# Designing a nanobody for a cupin surface

The surface this nanobody covers on a cupin type-1 domain-containing protein from Paracoccus is made of strands and neighboring loops, where acidic side chains lie among nonpolar ones.

Target sequence: MSAPLLYSNVTPMRGEAAAQWFITTFAVNGWSGAWRGPIDEAPHYHLNSHKVLGIFEGEADLQFGGPGGQVLRVRAGDVVVIAAGLAHAMIAASDPFEAIGATPGGLRPDLHYGGGAPAPAPLRPRADPVLGPGRGFVA

Starting nanobody: EVQLVESGGGLVQTGDSLRLSCAASGSTSSSFSWAWFRQAPGKQRELVARVYFRGYTFYADFAKVRFTISRDTAKQTVYLQMSSLRPEDTAVYYCAVRRIANTYWGQGTQVTVSS

Predicted complex (target, then binder):
Amino acid sequence: MSAPLLYSNVTPMRGEAAAQWFITTFAVNGWSGAWRGPIDEAPHYHLNSHKVLGIFEGEADLQFGGPGGQVLRVRAGDVVVIAAGLAHAMIAASDPFEAIGATPGGLRPDLHYGGGAPAPAPLRPRADPVLGPGRGFVA
Amino acid sequence: EVQLVESGGGLVQTGDSLRLSCAASGSTSSSFSWAWFRQAPGKQRELVARVYFRGYTFYADFAKVRFTISRDTAKQTVYLQMSSLRPEDTAVYYCAVRRIANTYWGQGTQVTVSS
Repeated sequence: MSAPLLYSNVTPMRGEAAAQWFITTFAVNGWSGAWRGPIDEAPHYHLNSHKVLGIFEGEADLQFGGPGGQVLRVRAGDVVVIAAGLAHAMIAASDPFEAIGATPGGLRPDLHYGGGAPAPAPLRPRADPVLGPGRGFVA
Repeated sequence: EVQLVESGGGLVQTGDSLRLSCAASGSTSSSFSWAWFRQAPGKQRELVARVYFRGYTFYADFAKVRFTISRDTAKQTVYLQMSSLRPEDTAVYYCAVRRIANTYWGQGTQVTVSS
């Protein structure tokens, strides 16, 4: 299982301004179908798609790769890129906590609960959702 | 600051049931999830079960059938109901509460399962 990519404080904007910045930035890089909301707190993963999250309100501790896995703290202004098959859970969060989610090509992610699984042939993105072509997730 | 007080451990026989309790006190604002871990001698601490803010529960494979985590939010208490206990369940059981950046641990309660 690969680790997630965390980009800290990619925008100084907060709240709705940050949400719009994430929506626009992700879409320009081919990550679309944006939605808003909390992150599913239970350990879960997607087999059909990668996912990017842009945090626009609050903070959370996210755990990756199942029980005993790495915990990363995220907060407003941060972006996390989660590969298909990588389990993630929200093990602590502020009230409120809000994020923008998006996927390569706007694909609707499937939902599996558990500690993760190898993902068969997910859509390969043409660009990193923040850094663009040839960098980060697609380097 | 969160203080955790565990109870319910002890010596039991194979096949018995046991209920562990963990009460939290102090500032519990921003607390998000509650968990039980265990550590047998010479082994790493391992997750037994976790209950999340909205009530979802997650169990380690060894616990899925025989153990149940639950909580009473009004009492700030989490429970671990253990059934069909086996000698390999012998361990110190720890209650944990997760807040942003911090995990708070109880002192642990010994569970010993004899043949």

All structures here are computed models, and every binding outcome is predicted from them rather than measured. Numbering is sequential along each chain, not by an antibody scheme, and residues belong to the binder unless marked as the target's. Each mutant is compared with the parent sequence, the best design so far.

## CDR3 and CDR2 at the target's acidic residues

Problem: What does Arg98His + Arg99Ile do in CDR3?

Solution: Predicted affinity is about unchanged, so the parent sequence stays. Arg98's salt bridge to target Asp61 becomes a histidine hydrogen bond, and contact with target Ile91 persists, suggesting that the salt bridge is dispensable. Either residue at 99 only grazes the target.

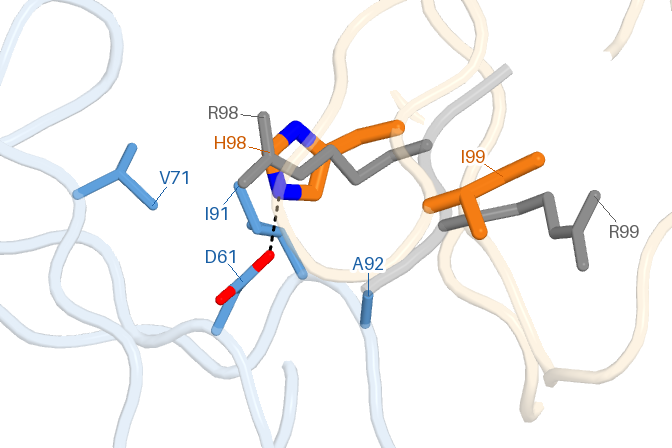
Arg98His + Arg99Ile near target Asp61 and Ile91, with old side chains gray, new ones orange and target residues blue. Here and below, any dashes link polar atoms that lie close in one sampled model; the text counts only contacts that most of the models share.

Problem: How does Phe53His + Arg54Tyr fare in CDR2?

Solution: It is predicted to bind far worse. Both original residues hydrogen-bond to target Glu41 through their backbones, whereas the mutant cannot be placed reliably. Losing a nonpolar ring, or a positive charge near that acid, may unsettle the loop.

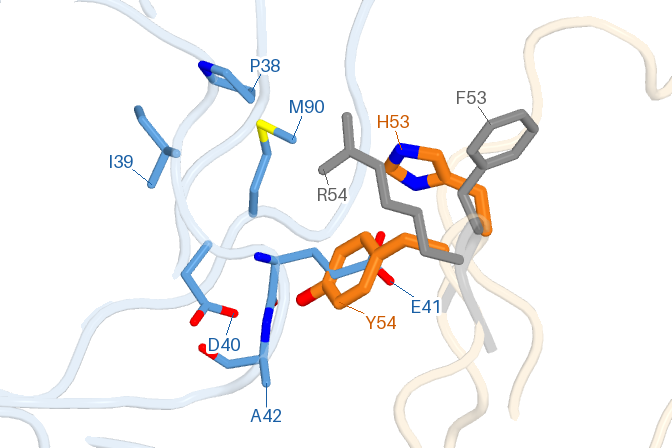
Phe53His + Arg54Tyr laid onto the parent pose, near target Glu41 and Met90.

Problem: What follows from Phe58Tyr + Ala101Gly, in CDR2 and CDR3?

Solution: Predicted affinity increases, and both replacements are carried forward. Tyr58 rests against target Pro43 and Pro67 as phenylalanine did, and Gly101 keeps the backbone hydrogen bond to target Asp61. Tyr56 gains a backbone bond to target Glu41, which may help, though neither replacement can be credited alone.

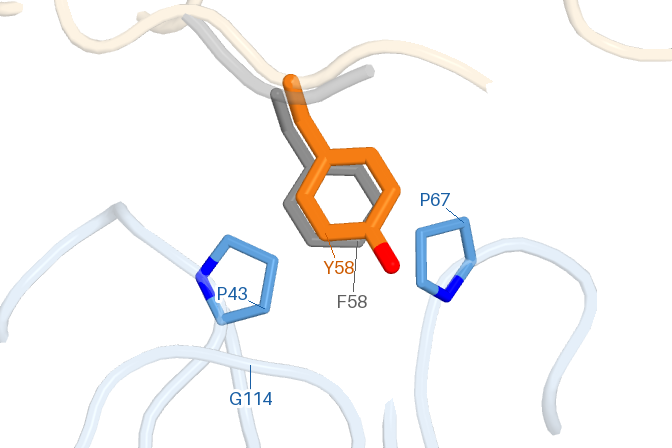
Phe58Tyr beside target Pro43 and Pro67.

## Around the target's Ile91

Problem: How does Ser33Thr + Thr57Ile + Arg98His, spanning all three CDRs, compare?

Solution: The combination is computed to be favorable and becomes the parent sequence. Thr33 preserves serine's hydrogen bond to the backbone of target Ile91, while position 57 still makes no lasting contact. His98 stays against target Ile91 but gives up the salt bridge. Elsewhere, Arg50 gains a hydrogen bond to target Gln63 and Phe53 meets target Ile91. These gains may outweigh the losses, which include Tyr58's contact with target Pro43 and Ile100's with target Asp61.

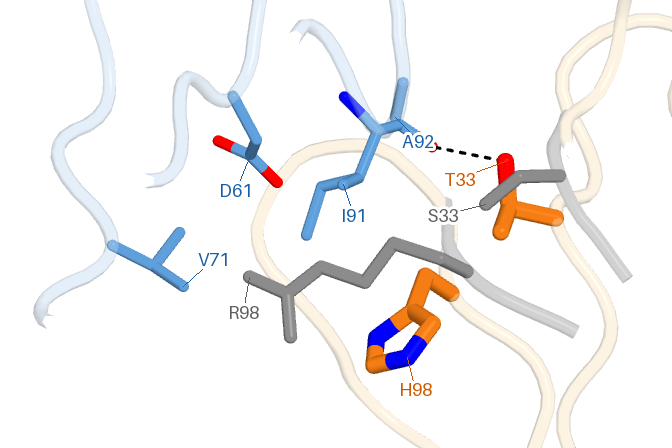
Ser33Thr + Arg98His near target Asp61 and Ile91.

Problem: What is the effect of Phe53Leu + His98Phe + Arg99Leu + Ile100Trp?

Solution: Predicted affinity decreases sharply. In the parent, Phe53 covers target Met90 through Ala93, with His98 and Ile100 along the same strand. The mutant has no dependable pose. Its new side chains are all hydrophobic, so shape probably matters here as well as nonpolar character.

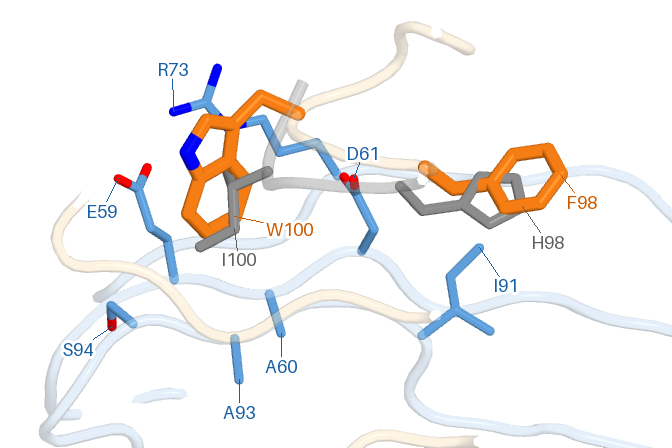
His98Phe + Ile100Trp near target Glu59, Arg73 and Ile91.

## CDR2 and the target's Glu41 loop

Problem: What happens with Ser31Thr + Arg54Glu + Tyr56Gly?

Solution: These replacements are predicted to diminish binding greatly, and the binder's placement becomes uncertain. Ser31 was peripheral, but Arg54 lay against target Glu41, and Tyr56 covered target Glu41, Ala42 and Pro43. Glutamate may be repelled by this acidic loop, and glycine offers no side chain to cover it.

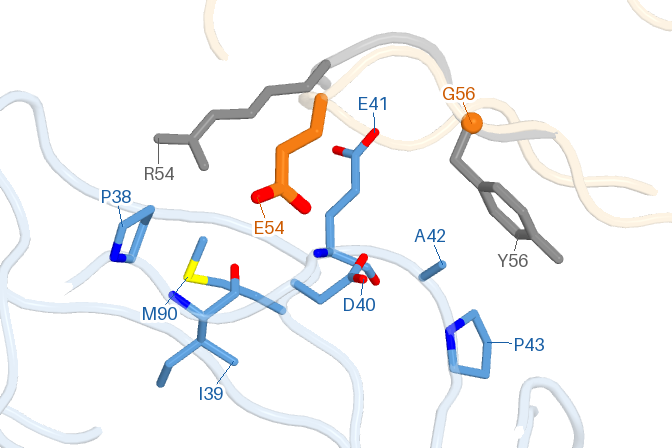
Arg54Glu + Tyr56Gly overlaid on the parent pose, near target Asp40, Glu41 and Pro43.

Problem: How does Tyr52Ser + Gly55Tyr + Tyr56Arg + Arg99His perform?

Solution: The mutant is predicted to bind worse. Ser52 hydrogen-bonds to target Glu41, and Arg56 forms a salt bridge with target Asp40 and a hydrogen bond with target Tyr113. However, Tyr52's contacts with target Pro43 and Ile91 disappear, as do the backbone bonds from positions 53 through 56 to target Glu41. The new polar contacts apparently cannot replace that grip.

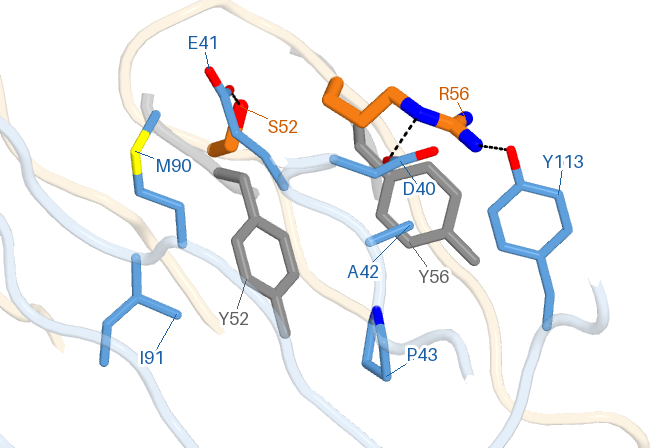
Tyr52Ser + Tyr56Arg near target Asp40, Glu41 and Tyr113.

Problem: What comes of Thr33Tyr + Phe53Ala + Arg54Asn?

Solution: This is computed to be strongly unfavorable, with no convincing complex. Tyrosine may be too large where Thr33 bonded to the backbone of target Ile91. Alanine also removes the ring that covered that strand, and asparagine removes a positive charge beside target Glu41.

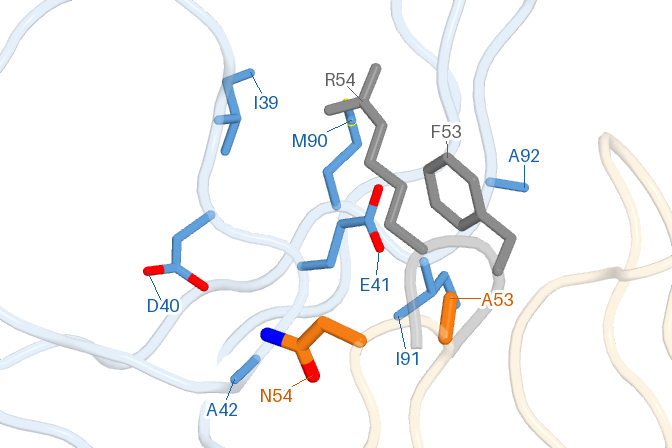
Phe53Ala + Arg54Asn near target Glu41, Met90 and Ile91.

Problem: How does Ser31Gly + Tyr56Glu + Gly101Tyr change the prediction?

Solution: Predicted affinity decreases greatly. Tyr56 and Gly101 had made backbone bonds to target Glu41 and Asp61, respectively. Without a trustworthy mutant pose, charge repulsion at 56 and crowding at 101 are only possible explanations.

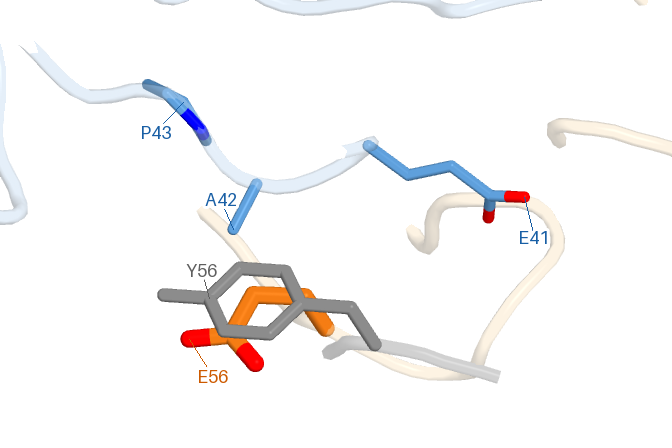
Tyr56Glu beside target Glu41, Ala42 and Pro43.

Problem: What does Gly55Arg + Arg99Met do?

Solution: The pair is predicted to diminish binding. Arg55 retains the backbone bond to target Glu41, and position 99 remains marginal, so local contacts do not explain the result. Farther away, Thr33 loses its hydrogen bond to target Ile91 while Ser31 gains one to target Ala93, suggesting a shift in how the binder sits.

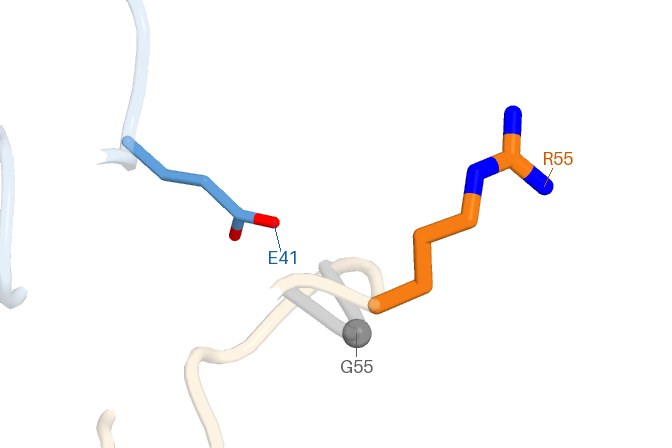
Gly55Arg beside target Glu41.

Problem: How does Phe53Lys + Tyr56Trp + Asn102Gly fare?

Solution: It is predicted to bind much worse, and its orientation is unresolved. Lysine brings a charge to the nonpolar patch around target Ile91, and tryptophan may not fit Tyr56's place by target Pro43. Asn102 had only skimmed target Asp61.

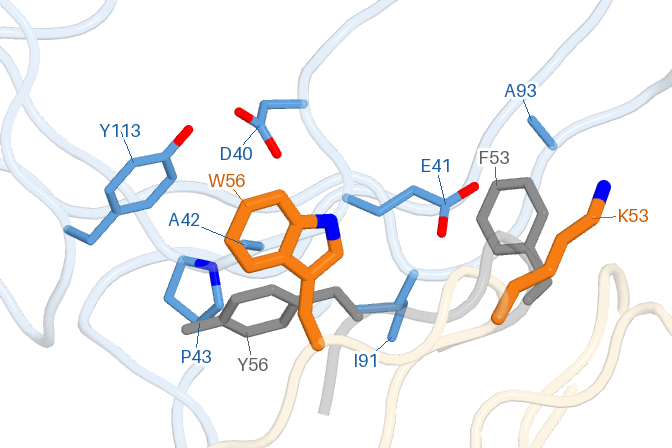
Phe53Lys + Tyr56Trp near target Glu41, Pro43 and Ile91.

## The target's strands and their edges

Problem: What results from Phe53Tyr + Ile100Phe?

Solution: Predicted affinity decreases steeply. Phe100 keeps isoleucine's contacts and adds target Ala60. Tyr53 still touches target Ile91 and Ala92, but loses target Met90, Ala93 and the backbone bond to target Glu41. Arg50's bond to target Gln63 also goes. The added hydroxyl may displace CDR2, although Phe100 could contribute.

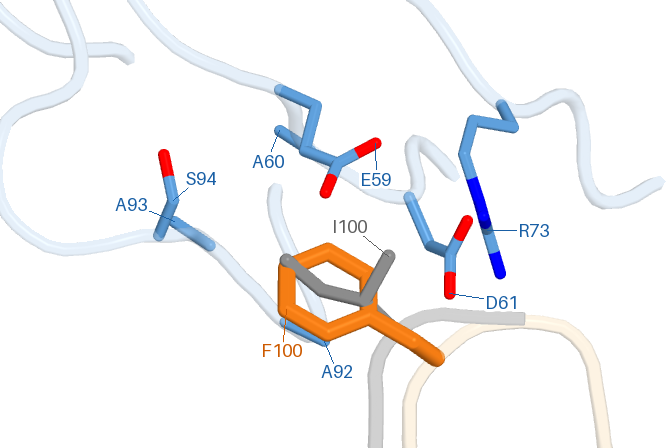
Ile100Phe near target Glu59, Arg73 and Ala93.

Problem: What about Phe53Tyr + Arg99Tyr?

Solution: The pair is computed to be highly unfavorable and yields no reliable pose. Arg99 hardly engaged the target, whereas Phe53 reached both its loop and its strand. Both mutants containing Tyr53 fare badly, which casts suspicion on the hydroxyl without isolating it.

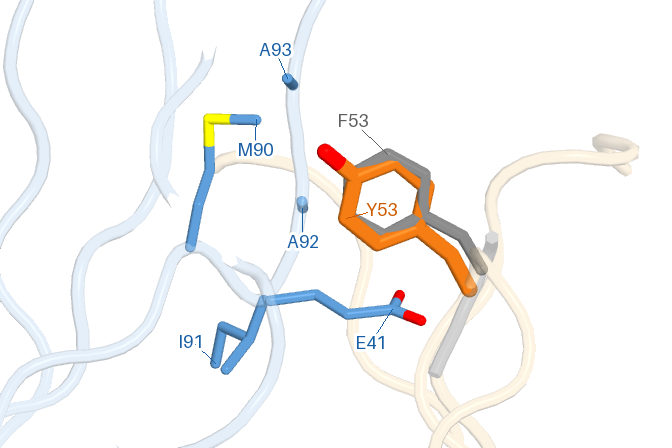
Phe53Tyr near target Glu41 and Met90 through Ala93.

Problem: How does Arg99Ile + Ile100Leu + Asn102Gly + Thr103Glu, all in CDR3, compare?

Solution: This set is predicted to boost binding and becomes the parent sequence. Leu100 keeps the contacts with target Glu59, Arg73 and Ala92 through Ser94 and adds target Ala60, while Thr33 now also nestles against target Ile91. Positions 99, 102 and 103 make little or no contact. Leucine's branching may suit this patch, but the gain belongs to the whole set.

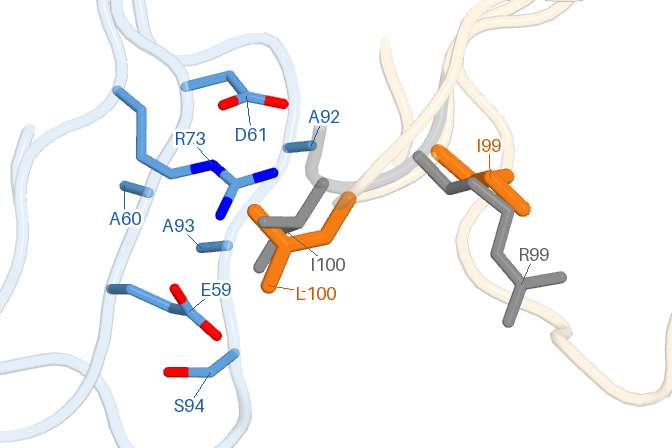
Arg99Ile + Ile100Leu near target Ala60, Arg73 and Ala92.

Problem: What is the effect of Tyr52Val + Gly55Arg + Gly101Glu?

Solution: The mutant is predicted to bind far worse, with no well-defined placement. Valine probably cannot span target Glu41, Pro43 and Ile91 as Tyr52 did. Arginine may strain the CDR2 loop, and Glu101 would bring a negative charge near target Asp61.

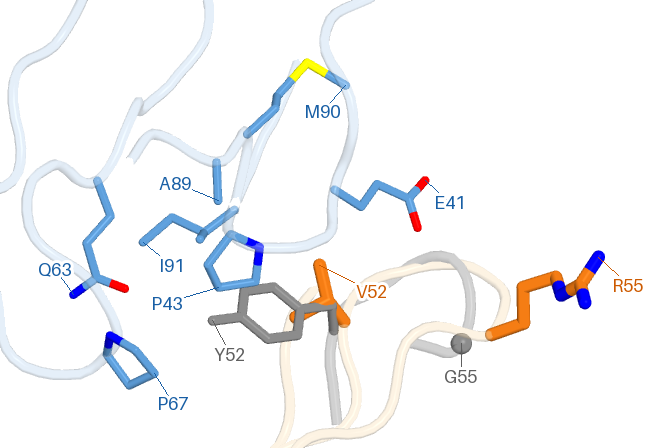
Tyr52Val + Gly55Arg near target Glu41, Pro43 and Ile91.

## The whole interface

The best design, predicted to bind far better than the start, carries Ser33Thr + Thr57Ile + Phe58Tyr + Arg98His + Arg99Ile + Ile100Leu + Ala101Gly + Asn102Gly + Thr103Glu.

Final sequence: EVQLVESGGGLVQTGDSLRLSCAASGSTSSSFTWAWFRQAPGKQRELVARVYFRGYIYYADFAKVRFTISRDTAKQTVYLQMSSLRPEDTAVYYCAVHILGGEYWGQGTQVTVSS

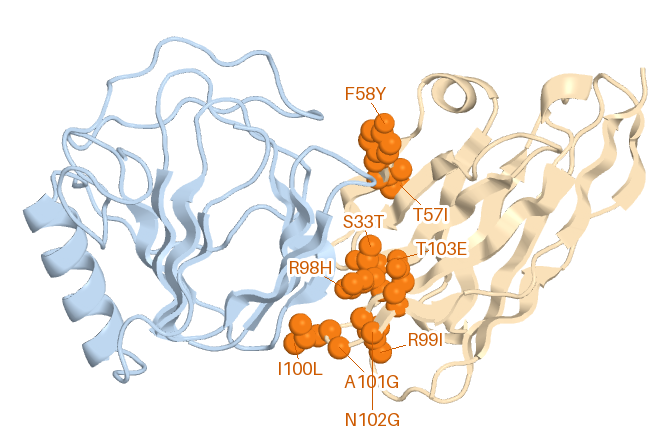
The final complex, with the target pale blue, the binder pale orange and side chains that differ from the start as orange spheres.

The predictions favor a CDR2 whose backbone grips target Glu41, with aromatic Tyr52, Phe53 and Tyr56, positive Arg54 and tiny Gly55. Every mutant that replaces Phe53 is predicted to bind far worse, though each carries other replacements too.

Along the strands, they favor a small hydrogen-bonding residue at 33 for target Ile91, histidine or arginine at 98 near target Asp61, and an aliphatic side chain such as leucine at 100. Leu47 and Tyr58 cover target Pro67, and Arg50 bonds to target Gln63. The models argue against acids at 54 or 56, large residues at 55 or 101, and trading CDR2's backbone hydrogen bonds for new side-chain contacts.